Interviewer: The target is UPF0102 protein KDB20_11150 from a Microthrixaceae bacterium, possibly just one domain of it, and the binder is a 69-residue minibinder.

Target sequence: MSTQRSTIGRDGETVAANWYLRAGYEIEARNWHCREGELDIVAHRIDERGVACVVVCEVKTRSSARFGSAAEAVTRSKQYKIRAATVRYLAQRDGGPCSIRFDVAVVDRSPHGYGVRVIEGAF

Starting design: MLSEEEKKELKEFQQKQYQKIIELYRKAKKRLRELGEDPLIEVVEELFEEIFELFEETFEEEVKRRLRR

A model of the two together, with the target as the first chain:
Amino acid sequence: MSTQRSTIGRDGETVAANWYLRAGYEIEARNWHCREGELDIVAHRIDERGVACVVVCEVKTRSSARFGSAAEAVTRSKQYKIRAATVRYLAQRDGGPCSIRFDVAVVDRSPHGYGVRVIEGAF
Amino acid sequence: MLSEEEKKELKEFQQKQYQKIIELYRKAKKRLRELGEDPLIEVVEELFEEIFELFEETFEEEVKRRLRR
């Protein structure tokens, strides 16, 4: 039964990744892991000045079984881990200076499929 | 409460410090690879974890200090 929740989480992450693709981003990484933490989605686009904007998105998938509003929040401890992992990710990445944005994607499962709401610059 | 100008200033400062940490991290790892000291890269990574933690703690204390005004 824990496999069902893992599958729901993966489906939700894919929904969020597709949202970024439709918004004109490229996906650089998914489920990137280091000692300090994990990054669900790393995406980027180039702004009109030619400067990269790198977005790190934490995906919160809600099912009808358990959580509502708590699924939208990212704790201070988790924010720290995401920021630390992002610095390590960017240290490995080829590229020059970039802006960094931290988003949260809230994915809701319903009988009609998945809904996604992206909170840009959530933290 | 922080003004919108203070929030922007703090975010810009934090972003700038991240870029400096990233640059130092890259420089250190590149140098170790040039020297053939790849096994020491893990030591450098642990050091930069501590540096990042120190910056974040100091940054958070500065935010708290501004909120008390």

How does this design sit?

Designer: Structures and outcomes here are all model predictions, with no assay behind them. Two binder helices lie against a target helix and the neighbouring loops and strand. From helix 1, Tyr18, Ile22 and Tyr25 cover a patch around target Val87, Leu90 and Ala91. Binder Gln14 and Tyr18 hydrogen-bond to target Arg83, while binder Gln15, Gln19 and Arg26 bond to the target backbone.

On helix 2, Phe52 rests against target Tyr80, Arg83, Ala84 and Val87, and binder Glu56 leans on that tyrosine. Binder Glu45 forms a salt bridge with target Arg88, Glu49 with target Arg35 and Arg88, and Glu60 with target Arg76.

Interviewer: Does the binder variant Tyr18Phe/Gln19Trp enhance binding?

Designer: Yes, predicted binding improves, and it becomes the incumbent, the best design so far, on which further mutations are made. Trp19 keeps the hydrogen bond to the target's Cys98 backbone and spreads its ring over Leu90, Gly96, Pro97, Cys98 and Ile100. Phe18 stays against target Arg83 and Val87 but leaves Ile100. That arginine trades hydrogen bonds from binder positions 14 and 18 for a salt bridge with Glu56. Tryptophan's extra burial is a plausible cause, though the mutations arrive together.

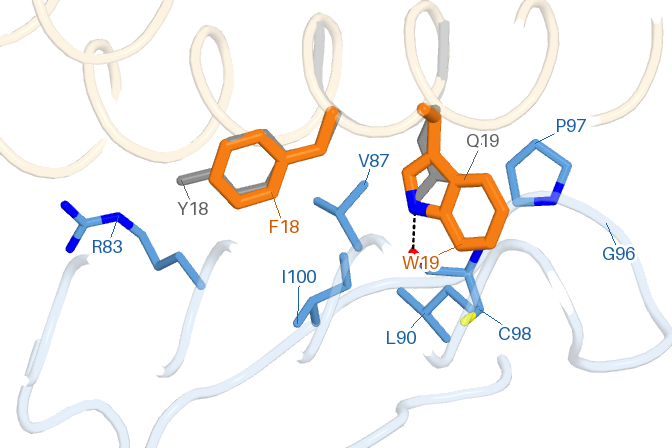
Gln19Trp and Tyr18Phe, old side chains gray and new ones orange, with target Arg83, Val87, Leu90, Pro97, Cys98 and Ile100 in blue. In every panel, a dashed line is a polar contact in that particular model; a bond that most other predictions lack is treated as absent in the text.

Interviewer: Trp19Gln/Phe52Leu: good idea or bad idea for binding?

Designer: Bad idea; predicted binding drops far below the incumbent's. No reliable bound arrangement emerges. Each helix gives up an aromatic ring that covered nonpolar target surface, which probably leaves too little to hold the binder in place.

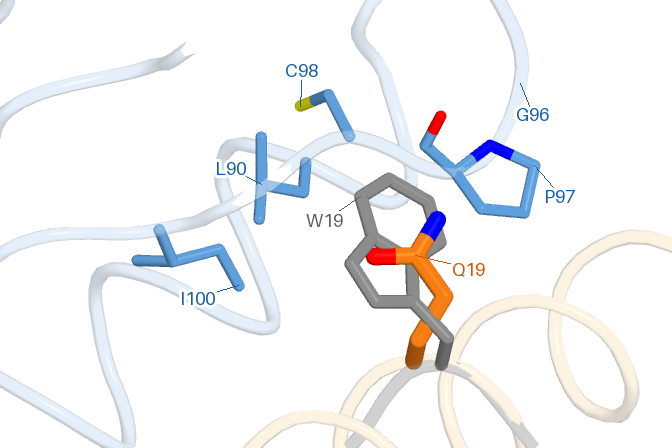
Trp19Gln, overlaid on the earlier pose, beside target Leu90, Gly96, Pro97, Cys98 and Ile100.

Interviewer: Is binding preserved, improved or reduced following Phe52Leu/Glu60Asp?

Designer: Greatly reduced, in the prediction. The binder's placement is uncertain, so only the old contacts offer clues. Leucine may cover the target helix less well than phenylalanine, and aspartate, a carbon shorter than glutamate, may fall short of target Arg76.

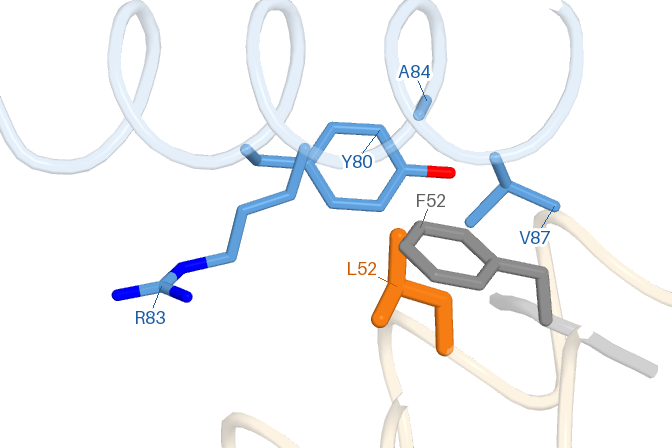
Phe52Leu with target Tyr80, Arg83, Ala84 and Val87.

Interviewer: Does Gln15Asn/Glu49Phe strengthen binding?

Designer: No, modelled binding is much weaker. Phe49 finds packing on target Glu36, Ala84, Val87 and Arg88 but forfeits the salt bridges to Arg35 and Arg88. The binder's shorter Asn15 bonds to target Arg83 instead of the Ile100 backbone. Added nonpolar contact apparently cannot repay the polar losses.

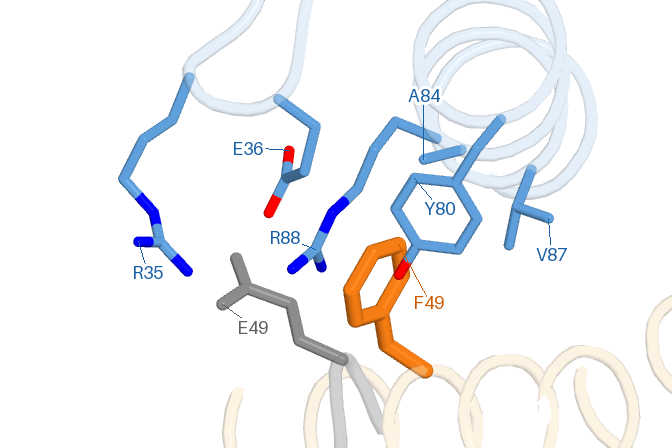
Glu49Phe among target Arg35, Glu36, Ala84, Val87 and Arg88.

Interviewer: Is Glu49Asp/Glu56Gly a good idea or a bad one?

Designer: A bad one; expected affinity falls steeply. The complex has no dependable structure. Glycine removes the side chain that met target Tyr80 and Arg83 and tends to destabilize helices, while aspartate shortens the reach toward target Arg35 and Arg88. This design cannot separate those effects.

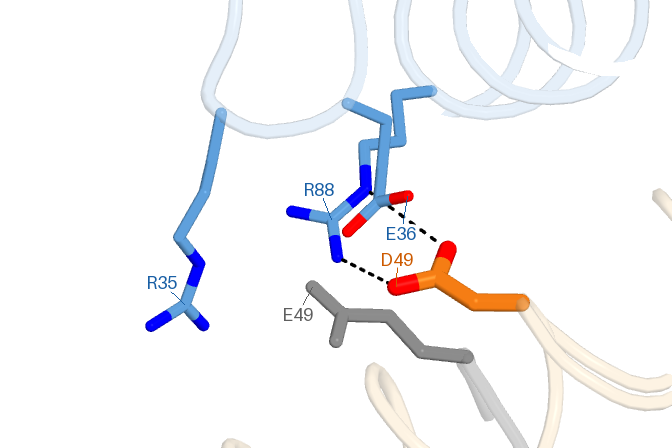
Glu49Asp with target Arg35, Glu36 and Arg88.

Interviewer: After Trp19Gln/Glu49Ile, is binding preserved, improved or reduced?

Designer: Predicted binding is sharply reduced. Gln19 bonds to the backbone of target Cys98 and Ile100 and touches Ser99, but the broad ring contact is gone. Binder Ile49 lies against target Val87 and Arg88 with no charge to form salt bridges. Either loss could matter.

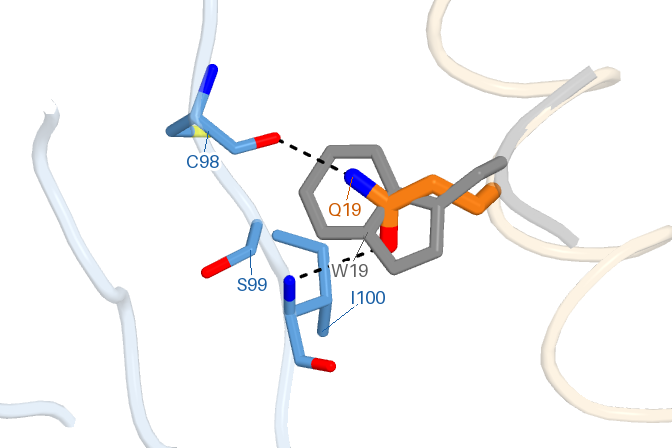
Trp19Gln near target Cys98, Ser99 and Ile100, with the old binder overlaid on the new pose.

Interviewer: Does Glu45Arg/Glu53Tyr enhance binding?

Designer: No, computed binding is far poorer. The binder cannot be placed with confidence. In the incumbent these glutamates only graze target Arg88 and Tyr80, respectively, so lost contacts explain little. Repulsion between the new arginine and target Arg88 is one possibility.

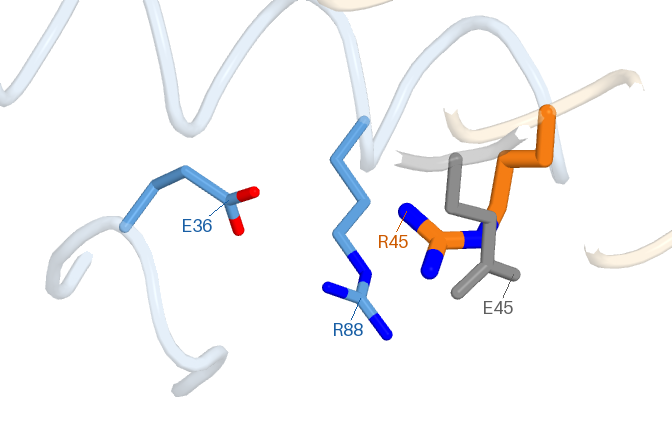
Glu45Arg with target Glu36 and Arg88.

Interviewer: Phe18Ile/Glu56Leu: good or bad for binding?

Designer: Bad; predicted affinity drops a long way. Ile18 keeps target Val87 but loses Arg83. Binder Leu56 contacts target Tyr80 and Ala84 but cannot form the salt bridge to Arg83. Both mutations withdraw from the same arginine, suggesting that it favors a ring alongside it and an acid nearby.

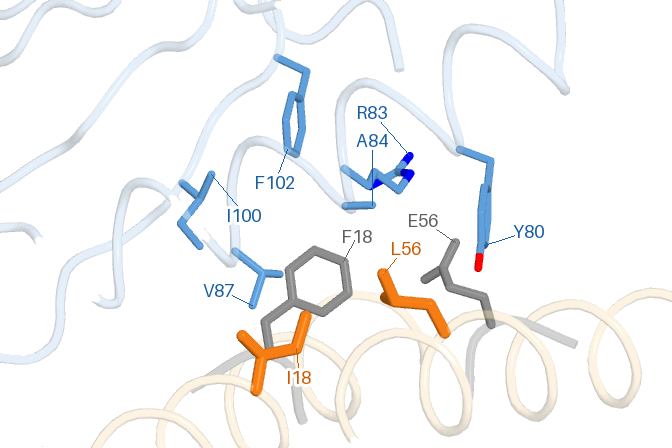
Glu56Leu and Phe18Ile with target Tyr80, Arg83, Ala84 and Val87.

Interviewer: Is binding preserved, improved or reduced with Tyr25Trp/Glu53Ser?

Designer: Improved, as modelled, and this becomes the incumbent. Where Tyr25 rested only on target Ala91, the larger Trp25 also reaches target Val87 and Arg88, although binder Arg26 loses its bond to that alanine's backbone. Binder Ser53 skims target Tyr80 just as glutamate did. The contacts point to wider coverage of the target helix, but neither mutation is tested alone.

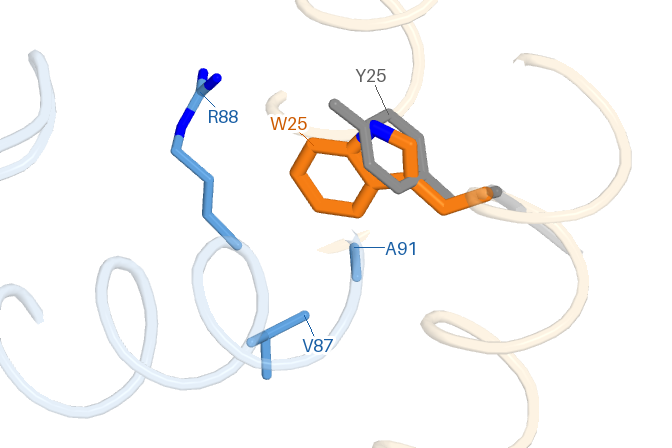
Tyr25Trp with target Val87, Arg88 and Ala91.

Interviewer: Does Gln14Tyr/Glu60Asp improve binding?

Designer: No, it is predicted to weaken binding greatly. Asp60 loses the salt bridge to target Arg76, while binder Tyr14, like the glutamine, hardly meets target Arg83. Binder Phe18 also slips from that arginine toward target Thr86 and Ile100. Glutamate's length may matter at position 60, though the tyrosine could contribute.

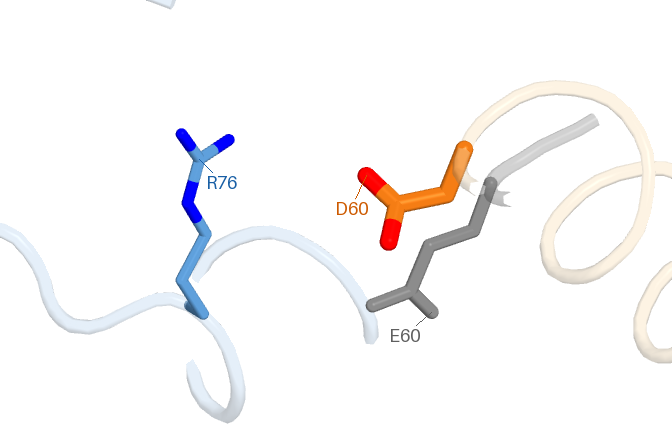
Glu60Asp with target Arg76.

Interviewer: What about Trp19Gln/Arg33Lys, good idea or bad?

Designer: Bad idea; modelled binding falls heavily. Binder position 33 has no lasting target contact with either side chain, so suspicion falls on Gln19. It bonds to the backbone of target Cys98 and Ile100, but hydrogen bonds seem a poor substitute for tryptophan's packing.

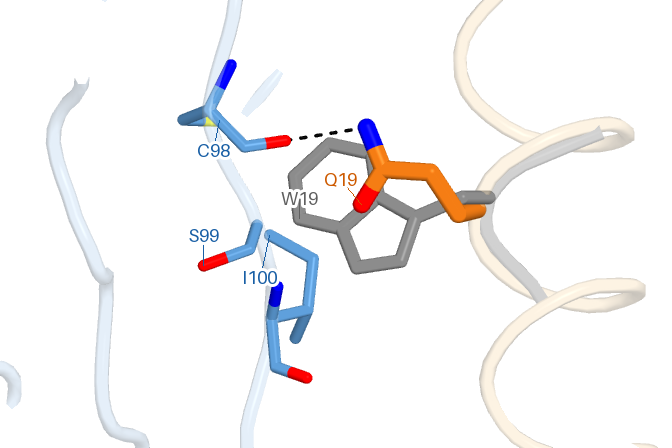
Trp19Gln beside target Cys98, Ser99 and Ile100, with the old binder superimposed on the new pose.

Interviewer: Does Glu49Asp/Ser53Met leave binding preserved, improved or reduced?

Designer: Preserved; predicted binding is about the same, and the incumbent stays. Asp49 loses target Arg35 but keeps the salt bridge to Arg88, while binder Met53 only brushes target Tyr80. A shorter acid seems tolerable here, which hints that glycine was the greater problem in Glu49Asp/Glu56Gly, although the backgrounds differ.

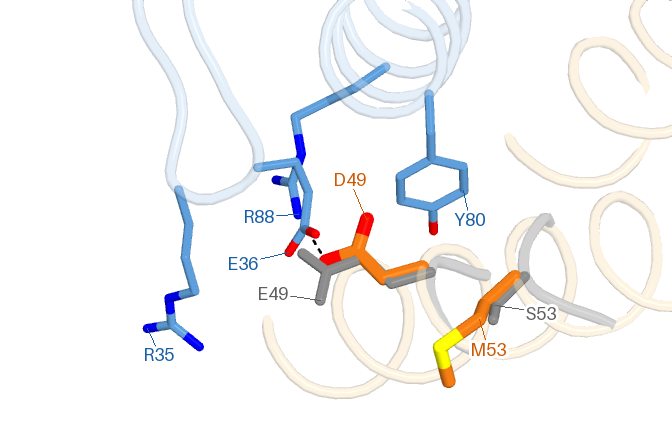
Glu49Asp and Ser53Met with target Arg35, Glu36, Tyr80 and Arg88.

Interviewer: Does Glu49Leu/Phe52Leu enhance binding?

Designer: No, expected affinity is much lower. Leu49 swaps its salt bridges for packing on target Ala84, Val87 and Arg88, and binder Leu52 no longer reaches target Val87. The binder shifts, taking Gln15 off target Ile100 and Trp19 off target Leu90. Changes on helix 2 thus appear to unsettle helix 1.

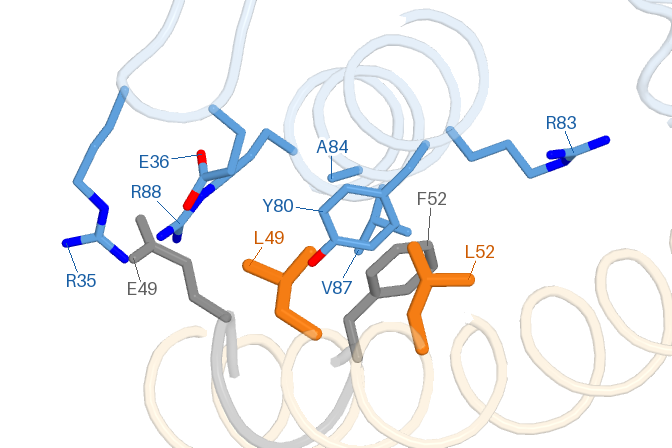
Glu49Leu and Phe52Leu with target Arg35, Tyr80, Arg83, Ala84, Val87 and Arg88.

Interviewer: Arg26Glu/Phe52Leu: good idea or bad idea?

Designer: Neither, really. Computed binding holds about steady, and the incumbent remains. The binder adopts a different pose, with position 26 giving up backbone bonds to target Leu90, Arg93 and Gly95 for a salt bridge to Arg88, despite nearby target Glu36. Binder Leu52 retains target Arg83 and Val87. The rearrangement may compensate for the missing ring, so this does not show that leucine suits the incumbent's pose.

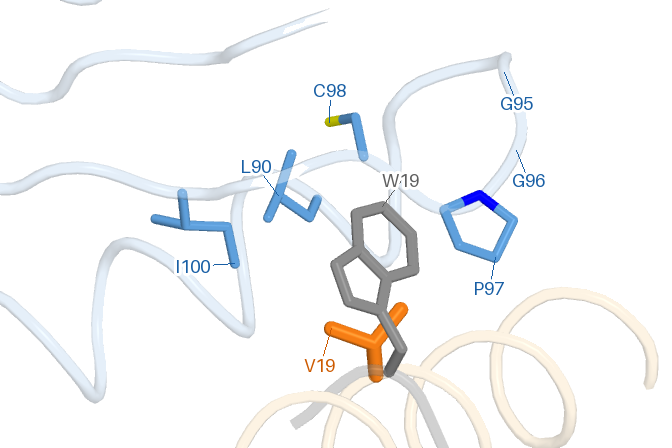
Trp19Val, overlaid on the earlier pose, beside target Leu90, Pro97, Cys98 and Ile100.

Interviewer: And Trp19Val/Glu45Leu, which comes just before that design and starts from the same incumbent: is binding preserved, improved or reduced?

Designer: Severely reduced, by prediction. No trustworthy pose results. Valine is probably too small to span target Leu90 through Ile100, and its side chain cannot bond to the Cys98 backbone. Leucine also removes a charged partner for target Arg88.

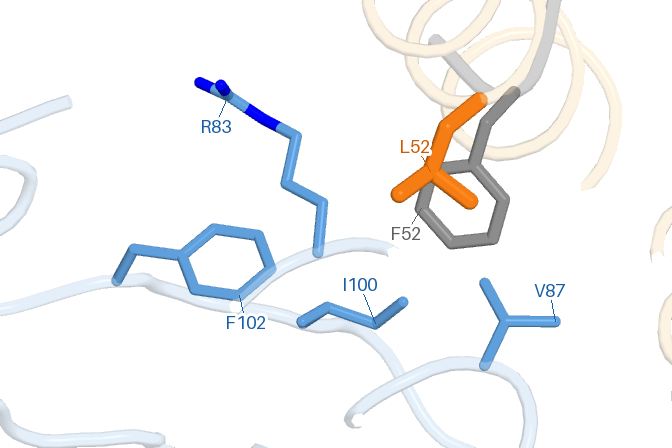
Phe52Leu near target Arg83, Val87, Ile100 and Phe102, with the old binder overlaid on the new pose.

Interviewer: Does Lys11Val/Glu45Gln strengthen binding?

Designer: No, predicted binding is far weaker. The bound arrangement is unresolved. Glutamine keeps glutamate's size but lacks the charge that paired with target Arg88. Binder Lys11 only skirted target Gly121 and Phe123, yet valine is a poorer helix former, so both may count.

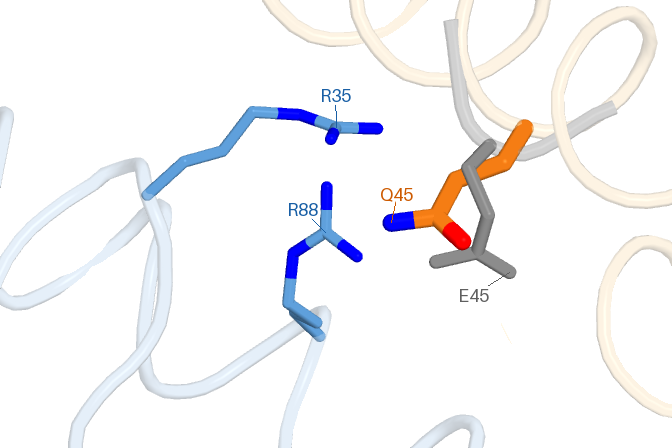
Glu45Gln, placed on the earlier pose, with target Arg35 and Arg88.

Interviewer: Is Glu45Ile/Glu46Gln good or bad for binding?

Designer: Bad; modelled affinity plunges. Again there is no convincing placement. Binder Glu45 paired with target Arg88, and Glu46 sat at the fringe of target Arg35. Removing both charges plausibly weakens attraction to this basic patch.

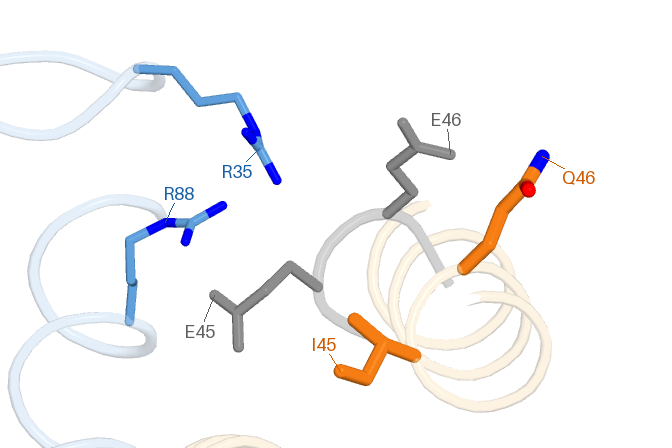
Glu45Ile and Glu46Gln, overlaid on the earlier pose, with target Arg35 and Arg88.

Interviewer: Following Glu23Tyr/Lys29Ile, is binding preserved, improved or reduced?

Designer: Reduced in the prediction, though less drastically. Tyr23 gains packing on target Pro97, while position 29 loses its faint contact with target Ala91 and Gln92. Other contacts form, but binder Trp19 leaves target Leu90, and Trp25 leaves target Val87 and Arg88. The gains may come at the expense of seating the tryptophans.

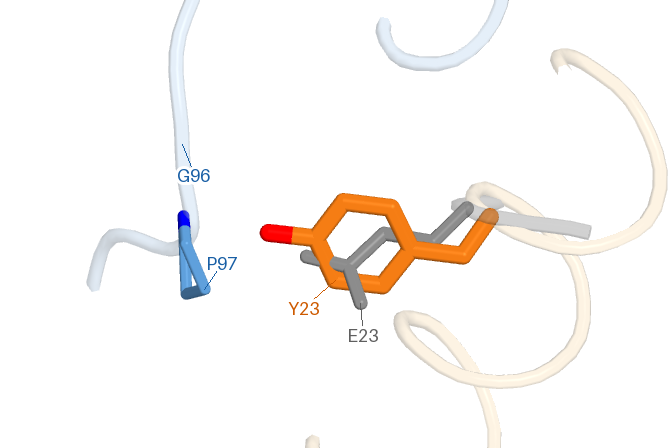
Glu23Tyr with target Gly96 and Pro97.

Interviewer: Does Lys11Ile/Phe52Tyr enhance binding?

Designer: No, computed binding is greatly reduced. Without a reliable pose, the reason is uncertain. Tyrosine's hydroxyl may fit poorly where phenylalanine met target Tyr80, Arg83, Ala84 and Val87, but losing binder Lys11 could also matter.

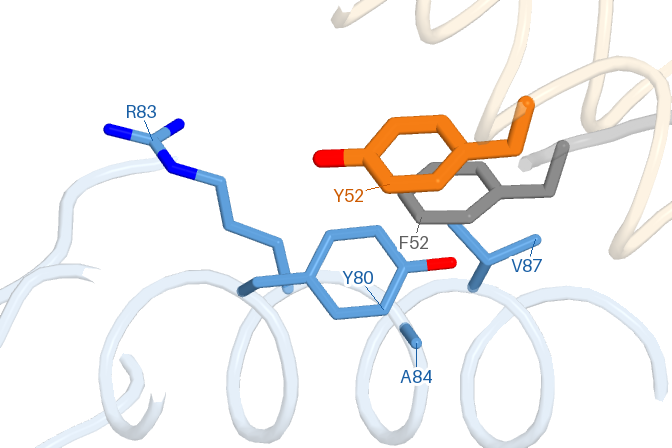
Phe52Tyr with target Tyr80, Arg83, Ala84 and Val87.

Interviewer: Which design comes out best overall?

Designer: The one carrying Tyr18Phe/Gln19Trp/Tyr25Trp/Glu53Ser. It is predicted to bind better than the start, with a confidently modelled interface.

Final sequence: MLSEEEKKELKEFQQKQFWKIIELWRKAKKRLRELGEDPLIEVVEELFEEIFSLFEETFEEEVKRRLRR

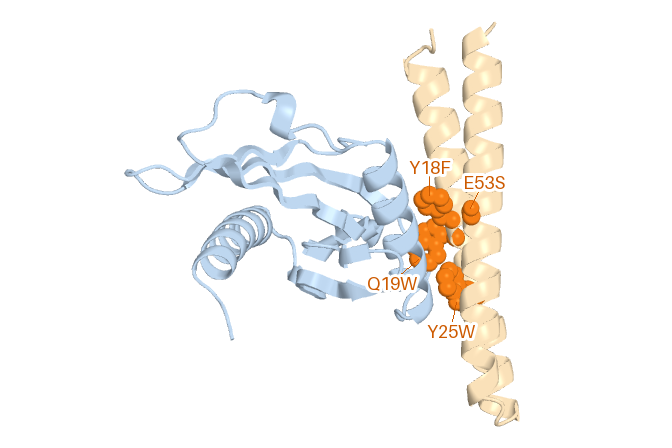
The whole final complex, target pale blue and binder pale orange, with side chains that differ from the start as orange spheres.

Interviewer: What does this target want from a binder?

Designer: The predictions favor an aromatic core bordered by acids, with the caution that every mutation comes paired with another. On helix 1, they favor Trp19 across target Leu90 and the stretch from Gly96 to Ile100, and Trp25 over target Val87, Arg88 and Ala91. Binder Phe18 and Ile22 fill out that core, while Gln15 and Arg26 bond to the target backbone.

On helix 2, they favor Phe52 against the target helix and acids facing the arginines: Glu42 for target Arg35, Glu45 for target Arg88, Glu49 for both, Glu56 for target Arg83 and Glu60 for target Arg76. Binder position 53 looks permissive, and 49 can take aspartate.

They argue against shrinking binder Trp19, neutralizing the acids at 45, 49 and 56, or shortening Glu60. Replacing Phe52 is also risky, since predicted binding holds only alongside Arg26Glu, in a different pose.